Tuning a nanobody against a cyanobacterial DUF4258 protein

The target is a small DUF4258 domain-containing protein from Cyanophyceae, the cyanobacteria. The site our nanobody addresses spans several strands and the helices and loops beside them, with a mix of hydrophobic, polar and charged side chains.

The target sequence: MQEVSYNPVHCIRQTEEPEILVNFILSHHAEEKIIQRQISLKILQDILNNPEQILEEDGLKVYQGTFVAINNKTYLLRIYINDLVEPQKIVTLYVTSKLRKYRQLSNES

The starting nanobody: QLQLVESGGGLVQAGGSMRLSCAASRNIDEYFVGWHRQAPGKQRELVAKILVSFTYYADSVKGRFTISRDNTKNTVYLQMNSLKVEDTAVYYCAAYDIEDREYYWGQGTQVTVSS

Here is the predicted structure of the unmutated complex.
Amino acid sequence: MQEVSYNPVHCIRQTEEPEILVNFILSHHAEEKIIQRQISLKILQDILNNPEQILEEDGLKVYQGTFVAINNKTYLLRIYINDLVEPQKIVTLYVTSKLRKYRQLSNES
Amino acid sequence: QLQLVESGGGLVQAGGSMRLSCAASRNIDEYFVGWHRQAPGKQRELVAKILVSFTYYADSVKGRFTISRDNTKNTVYLQMNSLKVEDTAVYYCAAYDIEDREYYWGQGTQVTVSS
């Protein structure tokens, strides 16, 4: 489906396929999960660039955000990042429909 | 139900080395797996843990302990070098399911460091 009125493609270059990485690299494990779970690279990039929340768990950062999937359900993507290396490394990630866990984590002070 | 079995504990002289093993009953890719320890009369404390390739160490063991894993055996290892008497404790393997936010614990193995 072509969305001409809102298609970001017409406002940028045509030189190459965007890398999802810019400031991040994927671990081999994370690459496998993206492929096997069919995680949208665009959604991944959107949440990395504008996370709803960034948490910390035992030395890792957790970028997280919600998105609406094709089945019209809302999901949470949680991305575990090692930001102690350059470029930062995505260690693992997962998608969950259990948004109550997200609200419990956001109350952690 | 994830089950964890520790092995490798025992008696060692100060300055010595010991390796602990924690065998899991299934794949551990989505778990923080590692060790906590509890000395007599003390609270249990985190020693080290691993998630995929990322490792985390308590300050008291950095440079002396190394955590690693063999994913083909669903096993996590703790190599403990330059052991001190204060490392004496019961060491418990723990696994934290990062997706379900559930903890699973082993039965513990005694490590005793003599001077």
């Amino acid at each position: 489906m072509q969305e001409v009125s809102y298609n970001p493609v017409h406002c940028i270059r045509q030189t190459e396929e965007p890398e999802i990485l810019v400031n991040f690299i994927l671990s081999h494990h994370a690459e496998e999960k993206i492929i096997q779970r069919q995680i949208s690279l665009k959604i991944l990039q959107d949440i990395l660039n504008n996370p709803e929340q960034i948490l910390e768990e035992d030395g890792l950062k957790v970028y997280q955000g919600t998105f609406v999937a094709i089945n019209n359900k809302t999901y949470l993507l949680r991305i575990y990042i090692n930001d102690l290396v350059e470029p930062q490394k995505i260690v693992t990630l997962y998608v969950t429909s259990k948004l109550r866990k997200y609200r419990q984590l956001s109350n952690e002070s | 139900q994830l089950q964890l079995v520790e092995s490798g504990g025992g008696l060692v002289q100060a300055g010595g080395s010991m390796r602990l093993s924690c065998a899991a009953s299934r794949n551990i890719d989505e778990y923080f797996v590692g060790w906590h320890r509890q000395a007599p009369g003390k609270q249990r404390e985190l020693v080290a843990k691993i998630l995929v390739s990322f490792t985390y160490y308590a300050d008291s063991v950095k440079g002396r302990f190394t955590i690693s894993r063999d994913n083909t055996k669903n096993t996590v290892y703790l190599q403990m070098n330059s052991l001190k008497v204060e490392d004496t404790a019961v060491y418990y393997c723990a696994a934290y399911d990062i997706e379900d936010r559930e903890y699973y614990w082993g039965q513990g193995t005694q490590v005793t460091v003599s001077s």

Residues are numbered sequentially along each chain, not by an antibody scheme. All structures and outcomes here are computed predictions, and no binding has been measured. Each candidate is made from the best design so far, the current lead, and compared with it. The starting nanobody, which meets the target with all three of its CDR loops, is the first lead.

What does Y56F do in CDR2? Computed binding stays about level, and the lead is unchanged. The binder's Tyr56 rests against target Asp58, while phenylalanine, lacking the hydroxyl, makes no lasting contact. That contact seems to be worth little.

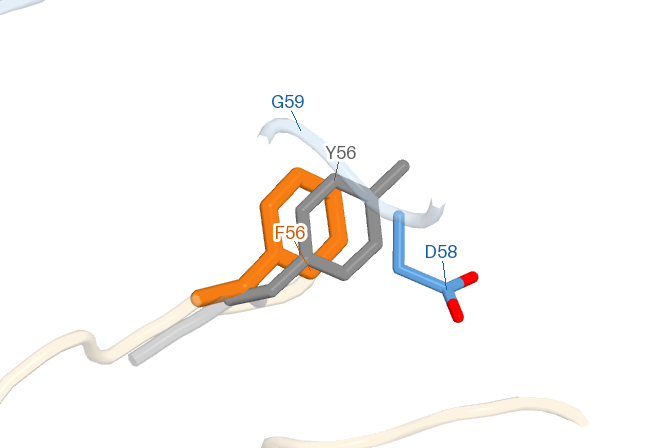
Y56F beside target Asp58 and Gly59, with the old side chain in gray, the new one in orange and target residues in blue. Each close-up shows one of several predicted models, with close polar atoms joined by dashes; the text goes by what most predictions agree on, which may be fewer bonds.

How does I98V fare in CDR3? Predicted affinity decreases sharply. Ile98 lies against target Tyr80 and Tyr94 and makes a backbone hydrogen bond to Tyr94. With valine, the nanobody cannot be placed reliably, which suggests that isoleucine's extra carbon is needed to fill the space by those rings.

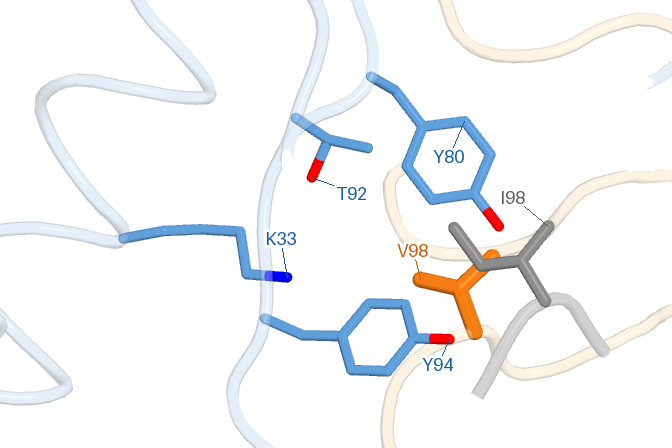
I98V with target Lys33, Tyr80, Thr92 and Tyr94.

What about E30I in CDR1, together with Y56F? This candidate ranks lower. Glu30 hydrogen-bonds to target His29 and Thr92 and forms a salt bridge with Lys33. An isoleucine side chain can do neither, and the candidate's position on the target is uncertain. Since Y56F alone changes little, E30I is the likelier cause.

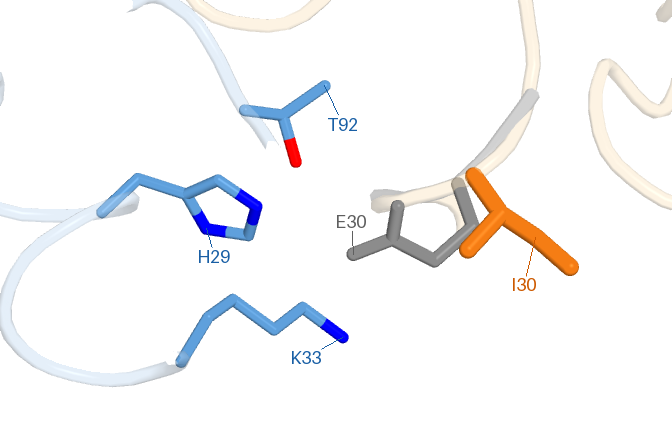
E30I with target His29, Lys33 and Thr92.

What happens with L51F in CDR2 and E99D in CDR3? Computed binding goes down a long way. Leu51 only grazes target Leu60, Tyr80, Val91 and Thr92, while Glu99 pairs with target Lys33, leans on Tyr94 and makes a backbone hydrogen bond to Lys101. The ring may be too bulky or the aspartate too short, but the model finds no dependable arrangement, and the two effects cannot be separated.

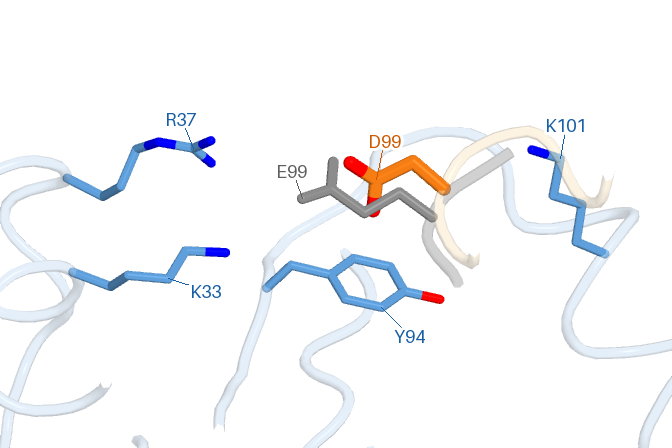
E99D, laid onto the earlier design's pose, with target Lys33, Arg37, Tyr94 and Lys101.

Does Y96K in CDR3 make a difference? Predicted affinity increases, and this candidate becomes the current lead. Tyr96 hardly reaches target Glu57, whereas Lys96 forms a salt bridge with its neighbor Asp58. A flexible, positive side chain appears to suit this acidic stretch better than an underused ring.

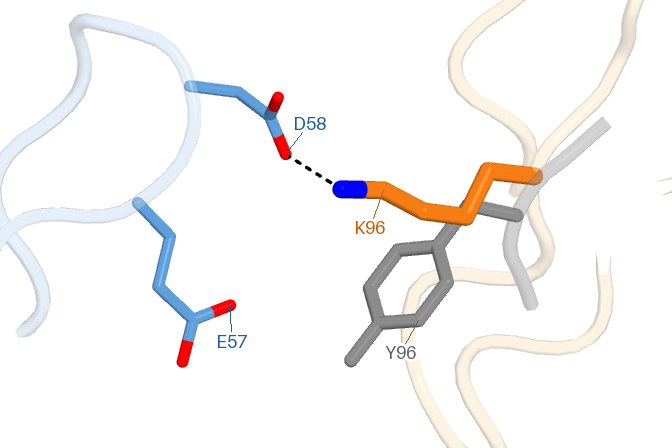
Y96K with target Glu57 and Asp58.

And R101N, further along CDR3? It ranks about the same, so arginine stays. In the current lead, the binder's Arg101 forms a salt bridge with target Glu57 but also sits near the positive Arg78. Asparagine holds no steady contact, so an attraction and a repulsion may be disappearing together.

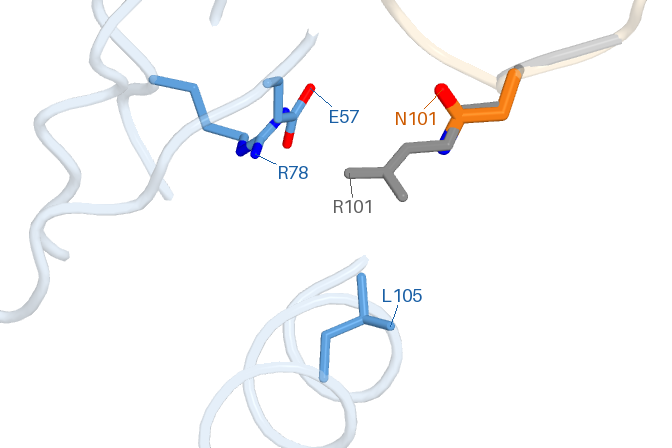
R101N with target Glu57, Arg78 and Leu105.

What comes of pairing E30Q in CDR1 with V52A in CDR2? The predicted effect is positive, and both mutations join Y96K in the lead. Gln30 gives up the salt bridge to target Lys33 but still lies against it, keeps the hydrogen bonds to His29 and Thr92, and adds packing on Thr92 and a hydrogen bond to the Leu93 backbone. Ala52 retains valine's contact with target His29 and loses the one with Val91.

Nearby, the binder's Asp29 gains a salt bridge to target Lys33 and a backbone hydrogen bond to target His29, and the binder's Phe54 settles against Val91. The loops seem to fit better as a whole, though this comparison cannot credit either mutation alone.

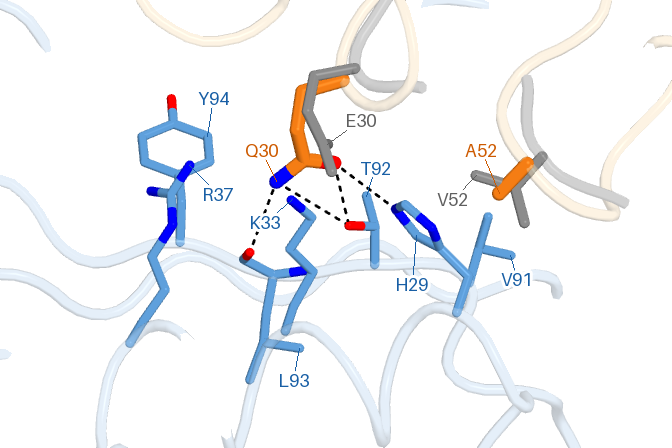
E30Q and V52A with target His29, Lys33, Val91, Thr92 and Leu93.

Where does Q30I rank? Far lower than the current lead. Isoleucine keeps none of Gln30's contacts with target His29, Lys33, Thr92 and Leu93, and the binder's Asp29 loses its backbone hydrogen bond too. As with E30I, the likely problem is a hydrocarbon facing groups that need hydrogen-bond partners.

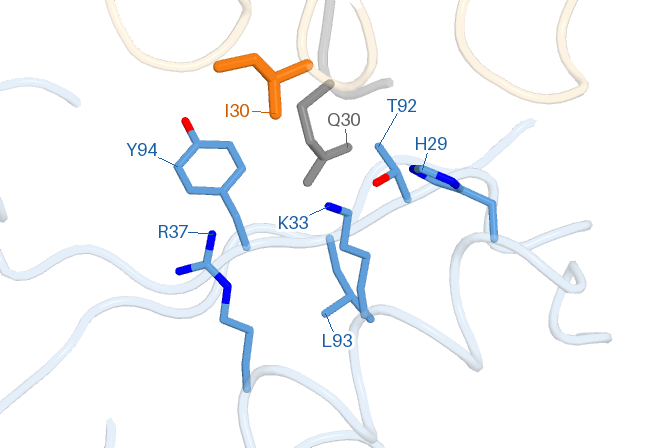
Q30I with target His29, Lys33, Thr92 and Leu93.

What do E99R and R101G do to CDR3? Predicted affinity decreases steeply. In this lead, Glu99 pairs with target Arg37, so Arg99 puts like charges together, although its Tyr94 contact and backbone hydrogen bonds survive. Gly101 drops the contacts with target Glu57 and Leu105, and the binder's Gln30 loses some of its own. Charge reversal is a plausible cause, but glycine could also loosen the loop.

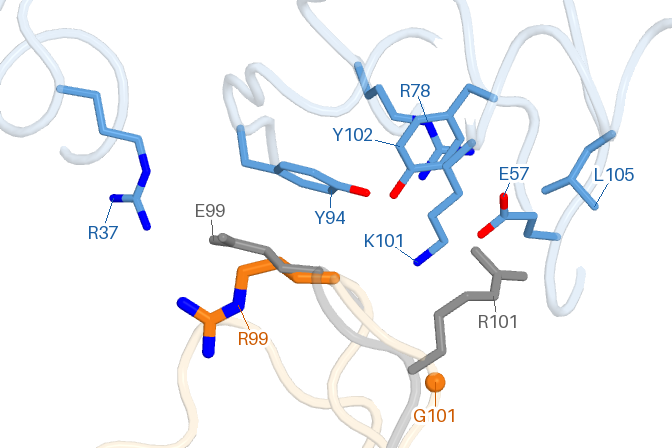
E99R and R101G with target Arg37, Glu57, Arg78, Tyr94 and Leu105.

How about A52S with E99M? The predicted effect is strongly negative. Ser52 touches target His29 as alanine does. Met99 keeps the Tyr94 contact and backbone hydrogen bonds but cannot form the salt bridge to target Arg37, while the binder's Gln30 loses its packing on Thr92 and its bond to Leu93. The missing charge may explain this, though serine could contribute.

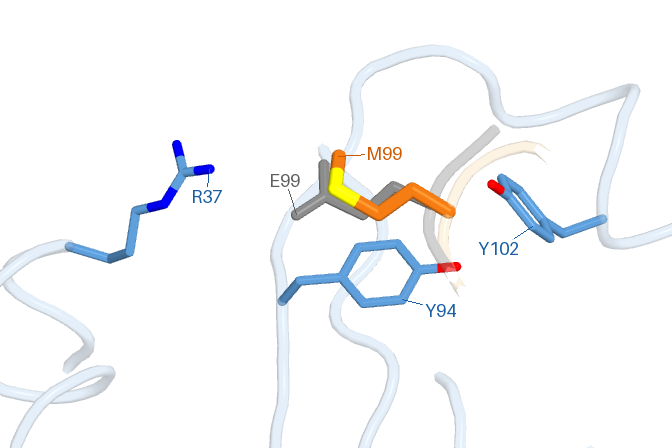
E99M with target Arg37, Tyr94 and Tyr102.

What is the effect of F32K in CDR1? Computed binding goes down sharply. Phe32 sits against target Asp58 and Leu60, and lysine trades that packing for salt bridges with Glu57 and Asp58. Other contacts shift both ways, with the binder's Leu51 gaining target Tyr80 and Gln30 losing its hydrogen bond to His29. The new charge pairs apparently cannot replace the fit of the ring.

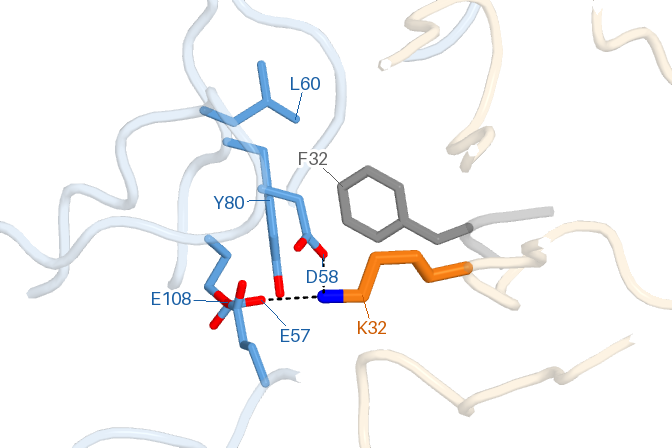
F32K with target Glu57, Asp58, Leu60 and Tyr80.

Does A52G change anything? This candidate ranks lower. Alanine's methyl group rests on target His29, while glycine only brushes Val91. Losing that small contact, or making the backbone more flexible, could account for the decline.

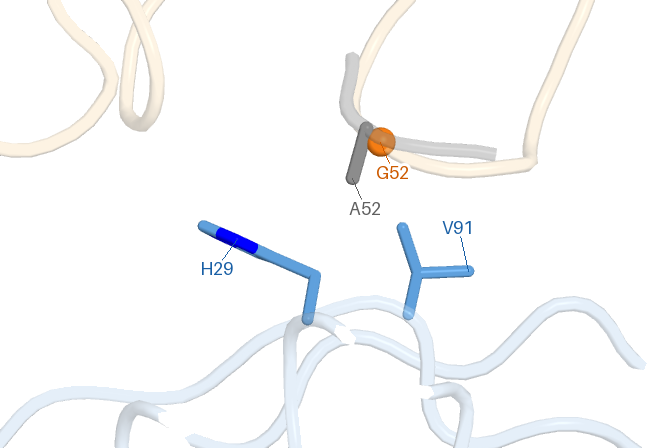
A52G with target His29 and Val91.

What follows from S53N in CDR2 plus R101K? Predicted affinity is essentially unchanged, and neither is kept. Asn53, like serine, only skims target Ser27, Lys89 and Val91. The binder's Lys101 reproduces arginine's attraction to target Glu57 and its closeness to Arg78, adding a hydrogen bond to Tyr80 without evident net benefit.

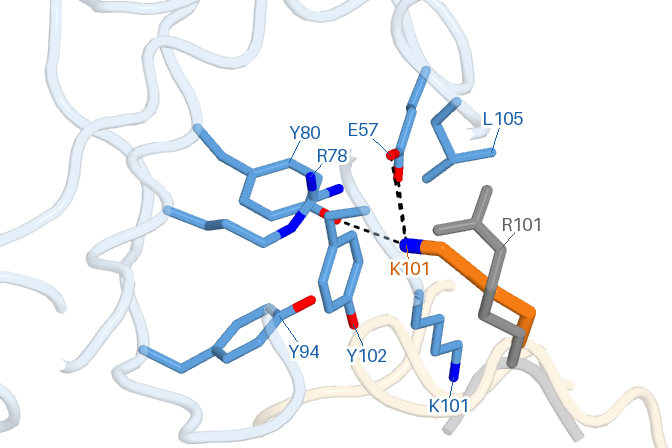
R101K with target Glu57, Arg78, Tyr80 and Leu105.

How does L51K turn out? The predicted effect is negative and large. In the current lead, Leu51 nestles against target Val91 and Thr92, and with lysine there is no trustworthy model of the complex. Moving a charge out of water into such a spot is probably costly.

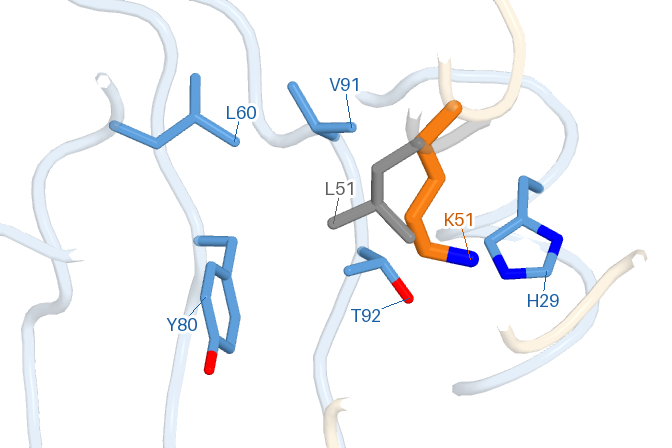
L51K with target Leu60, Tyr80, Val91 and Thr92.

What if A52V is combined with S53D? Computed binding holds about steady, so the lead stands. Val52 regains contact with target Val91, and Asp53 forms a salt bridge with target Lys89. In CDR1, however, Asp29 and Gln30 lose their hydrogen bonds to target His29, and Asp29 loses its salt bridge to Lys33. The gains and losses may cancel.

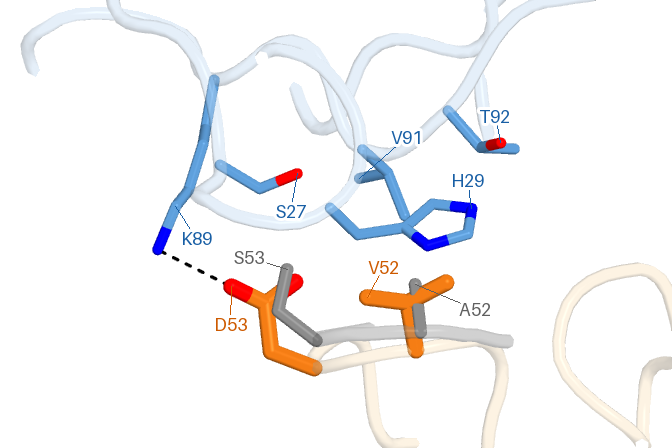
A52V and S53D with target Ser27, His29, Lys89 and Val91.

Where do S53W and E99M leave the design? It ranks much lower. Tryptophan puts a large ring where serine barely meets the target, and methionine again removes the charge that pairs with target Arg37. The predicted placement is too uncertain for contacts to show which matters more.

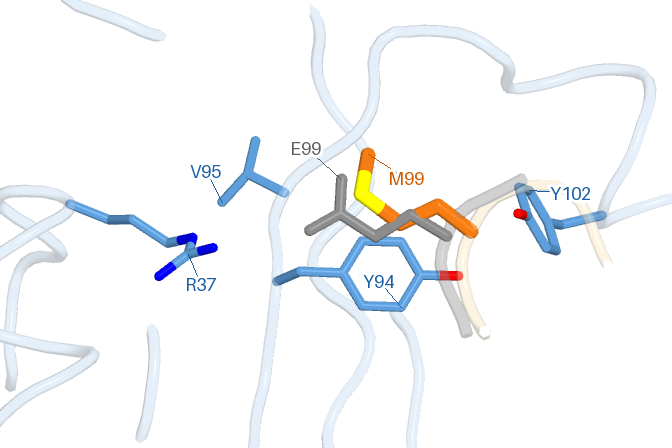
E99M with target Arg37, Tyr94, Val95 and Tyr102.

What about Q30Y alongside E99V? Predicted affinity decreases. Tyr30 lies against target Lys33 and Tyr94 and still bonds to the Leu93 backbone, but lacks glutamine's hydrogen bonds to His29 and Thr92. Val99 keeps its Tyr94 contact and backbone bonds but has no salt bridge to target Arg37. Both positions lose polar interactions, so either may be responsible.

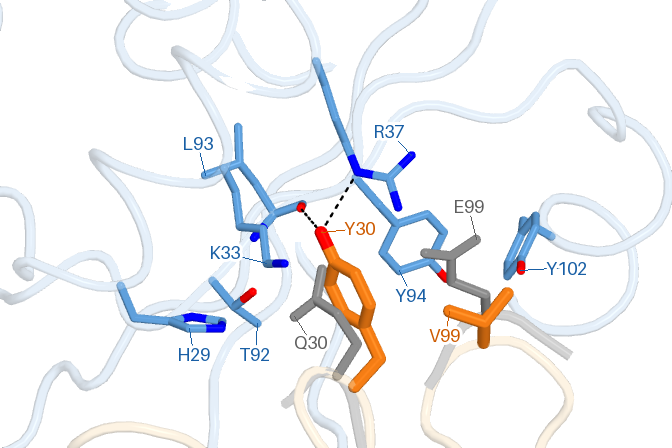
Q30Y and E99V with target His29, Lys33, Arg37, Thr92, Leu93 and Tyr94.

What does S53D do by itself? Computed binding goes up, and this candidate takes the lead. Where serine hardly touches, Asp53 forms a salt bridge with target Lys89, this time without the losses in CDR1. The same mutation brings no net gain alongside A52V, which suggests that valine offsets it, perhaps by crowding the region around target His29.

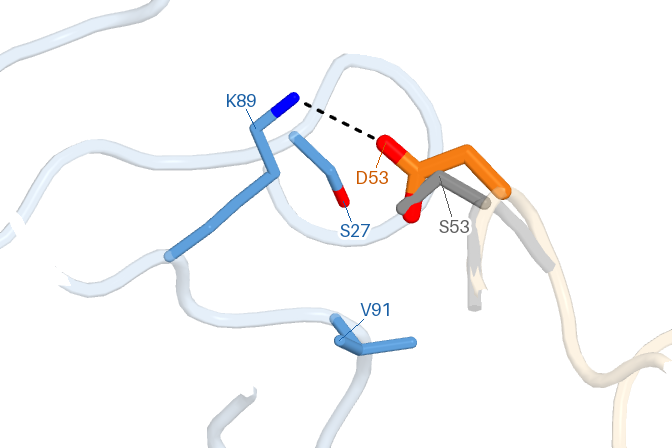
S53D with target Ser27, Lys89 and Val91.

That candidate is the best design overall. It carries E30Q, V52A, S53D and Y96K, ranks far higher than the start, and has a confidently predicted interface.

Its sequence: QLQLVESGGGLVQAGGSMRLSCAASRNIDQYFVGWHRQAPGKQRELVAKILADFTYYADSVKGRFTISRDNTKNTVYLQMNSLKVEDTAVYYCAAKDIEDREYYWGQGTQVTVSS

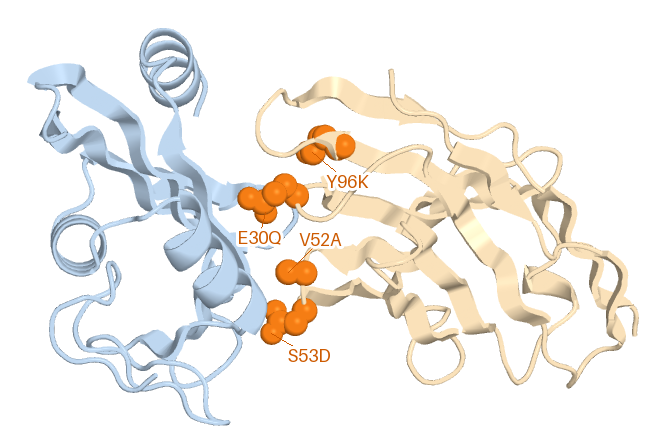
The final complex, with the target in pale blue, the binder in pale orange and the side chains that differ from the start as orange spheres.

So what does this target want from a binder? The predictions favor well-fitted hydrophobic side chains across its strands: binder Ile98 on target Tyr80 and Tyr94, Phe32 on Leu60 and nearby Asp58, and Leu51 on Val91 and Thr92. The binder's Phe54 also packs here, though no candidate tests it. Around target His29, they favor a hydrogen-bonding side chain such as glutamine at binder position 30, and a small one at 52, where alanine ranks above glycine and, alongside Asp53, above valine.

They also favor complementary charges: binder Lys96 and Lys49 by target Asp58, binder Asp53 by target Lys89, and binder Asp29 by target Lys33. The binder's Glu99 looks worth keeping, since every candidate replacing it ranks lower, although it is never changed alone and its salt bridge is absent from the final model. Binder positions 56 and 101 tolerate some change. The models argue against shortening Ile98, putting lysine at 32 or 51, or putting isoleucine at 30, and a new salt bridge appears to help only when the packing and hydrogen bonds around it survive.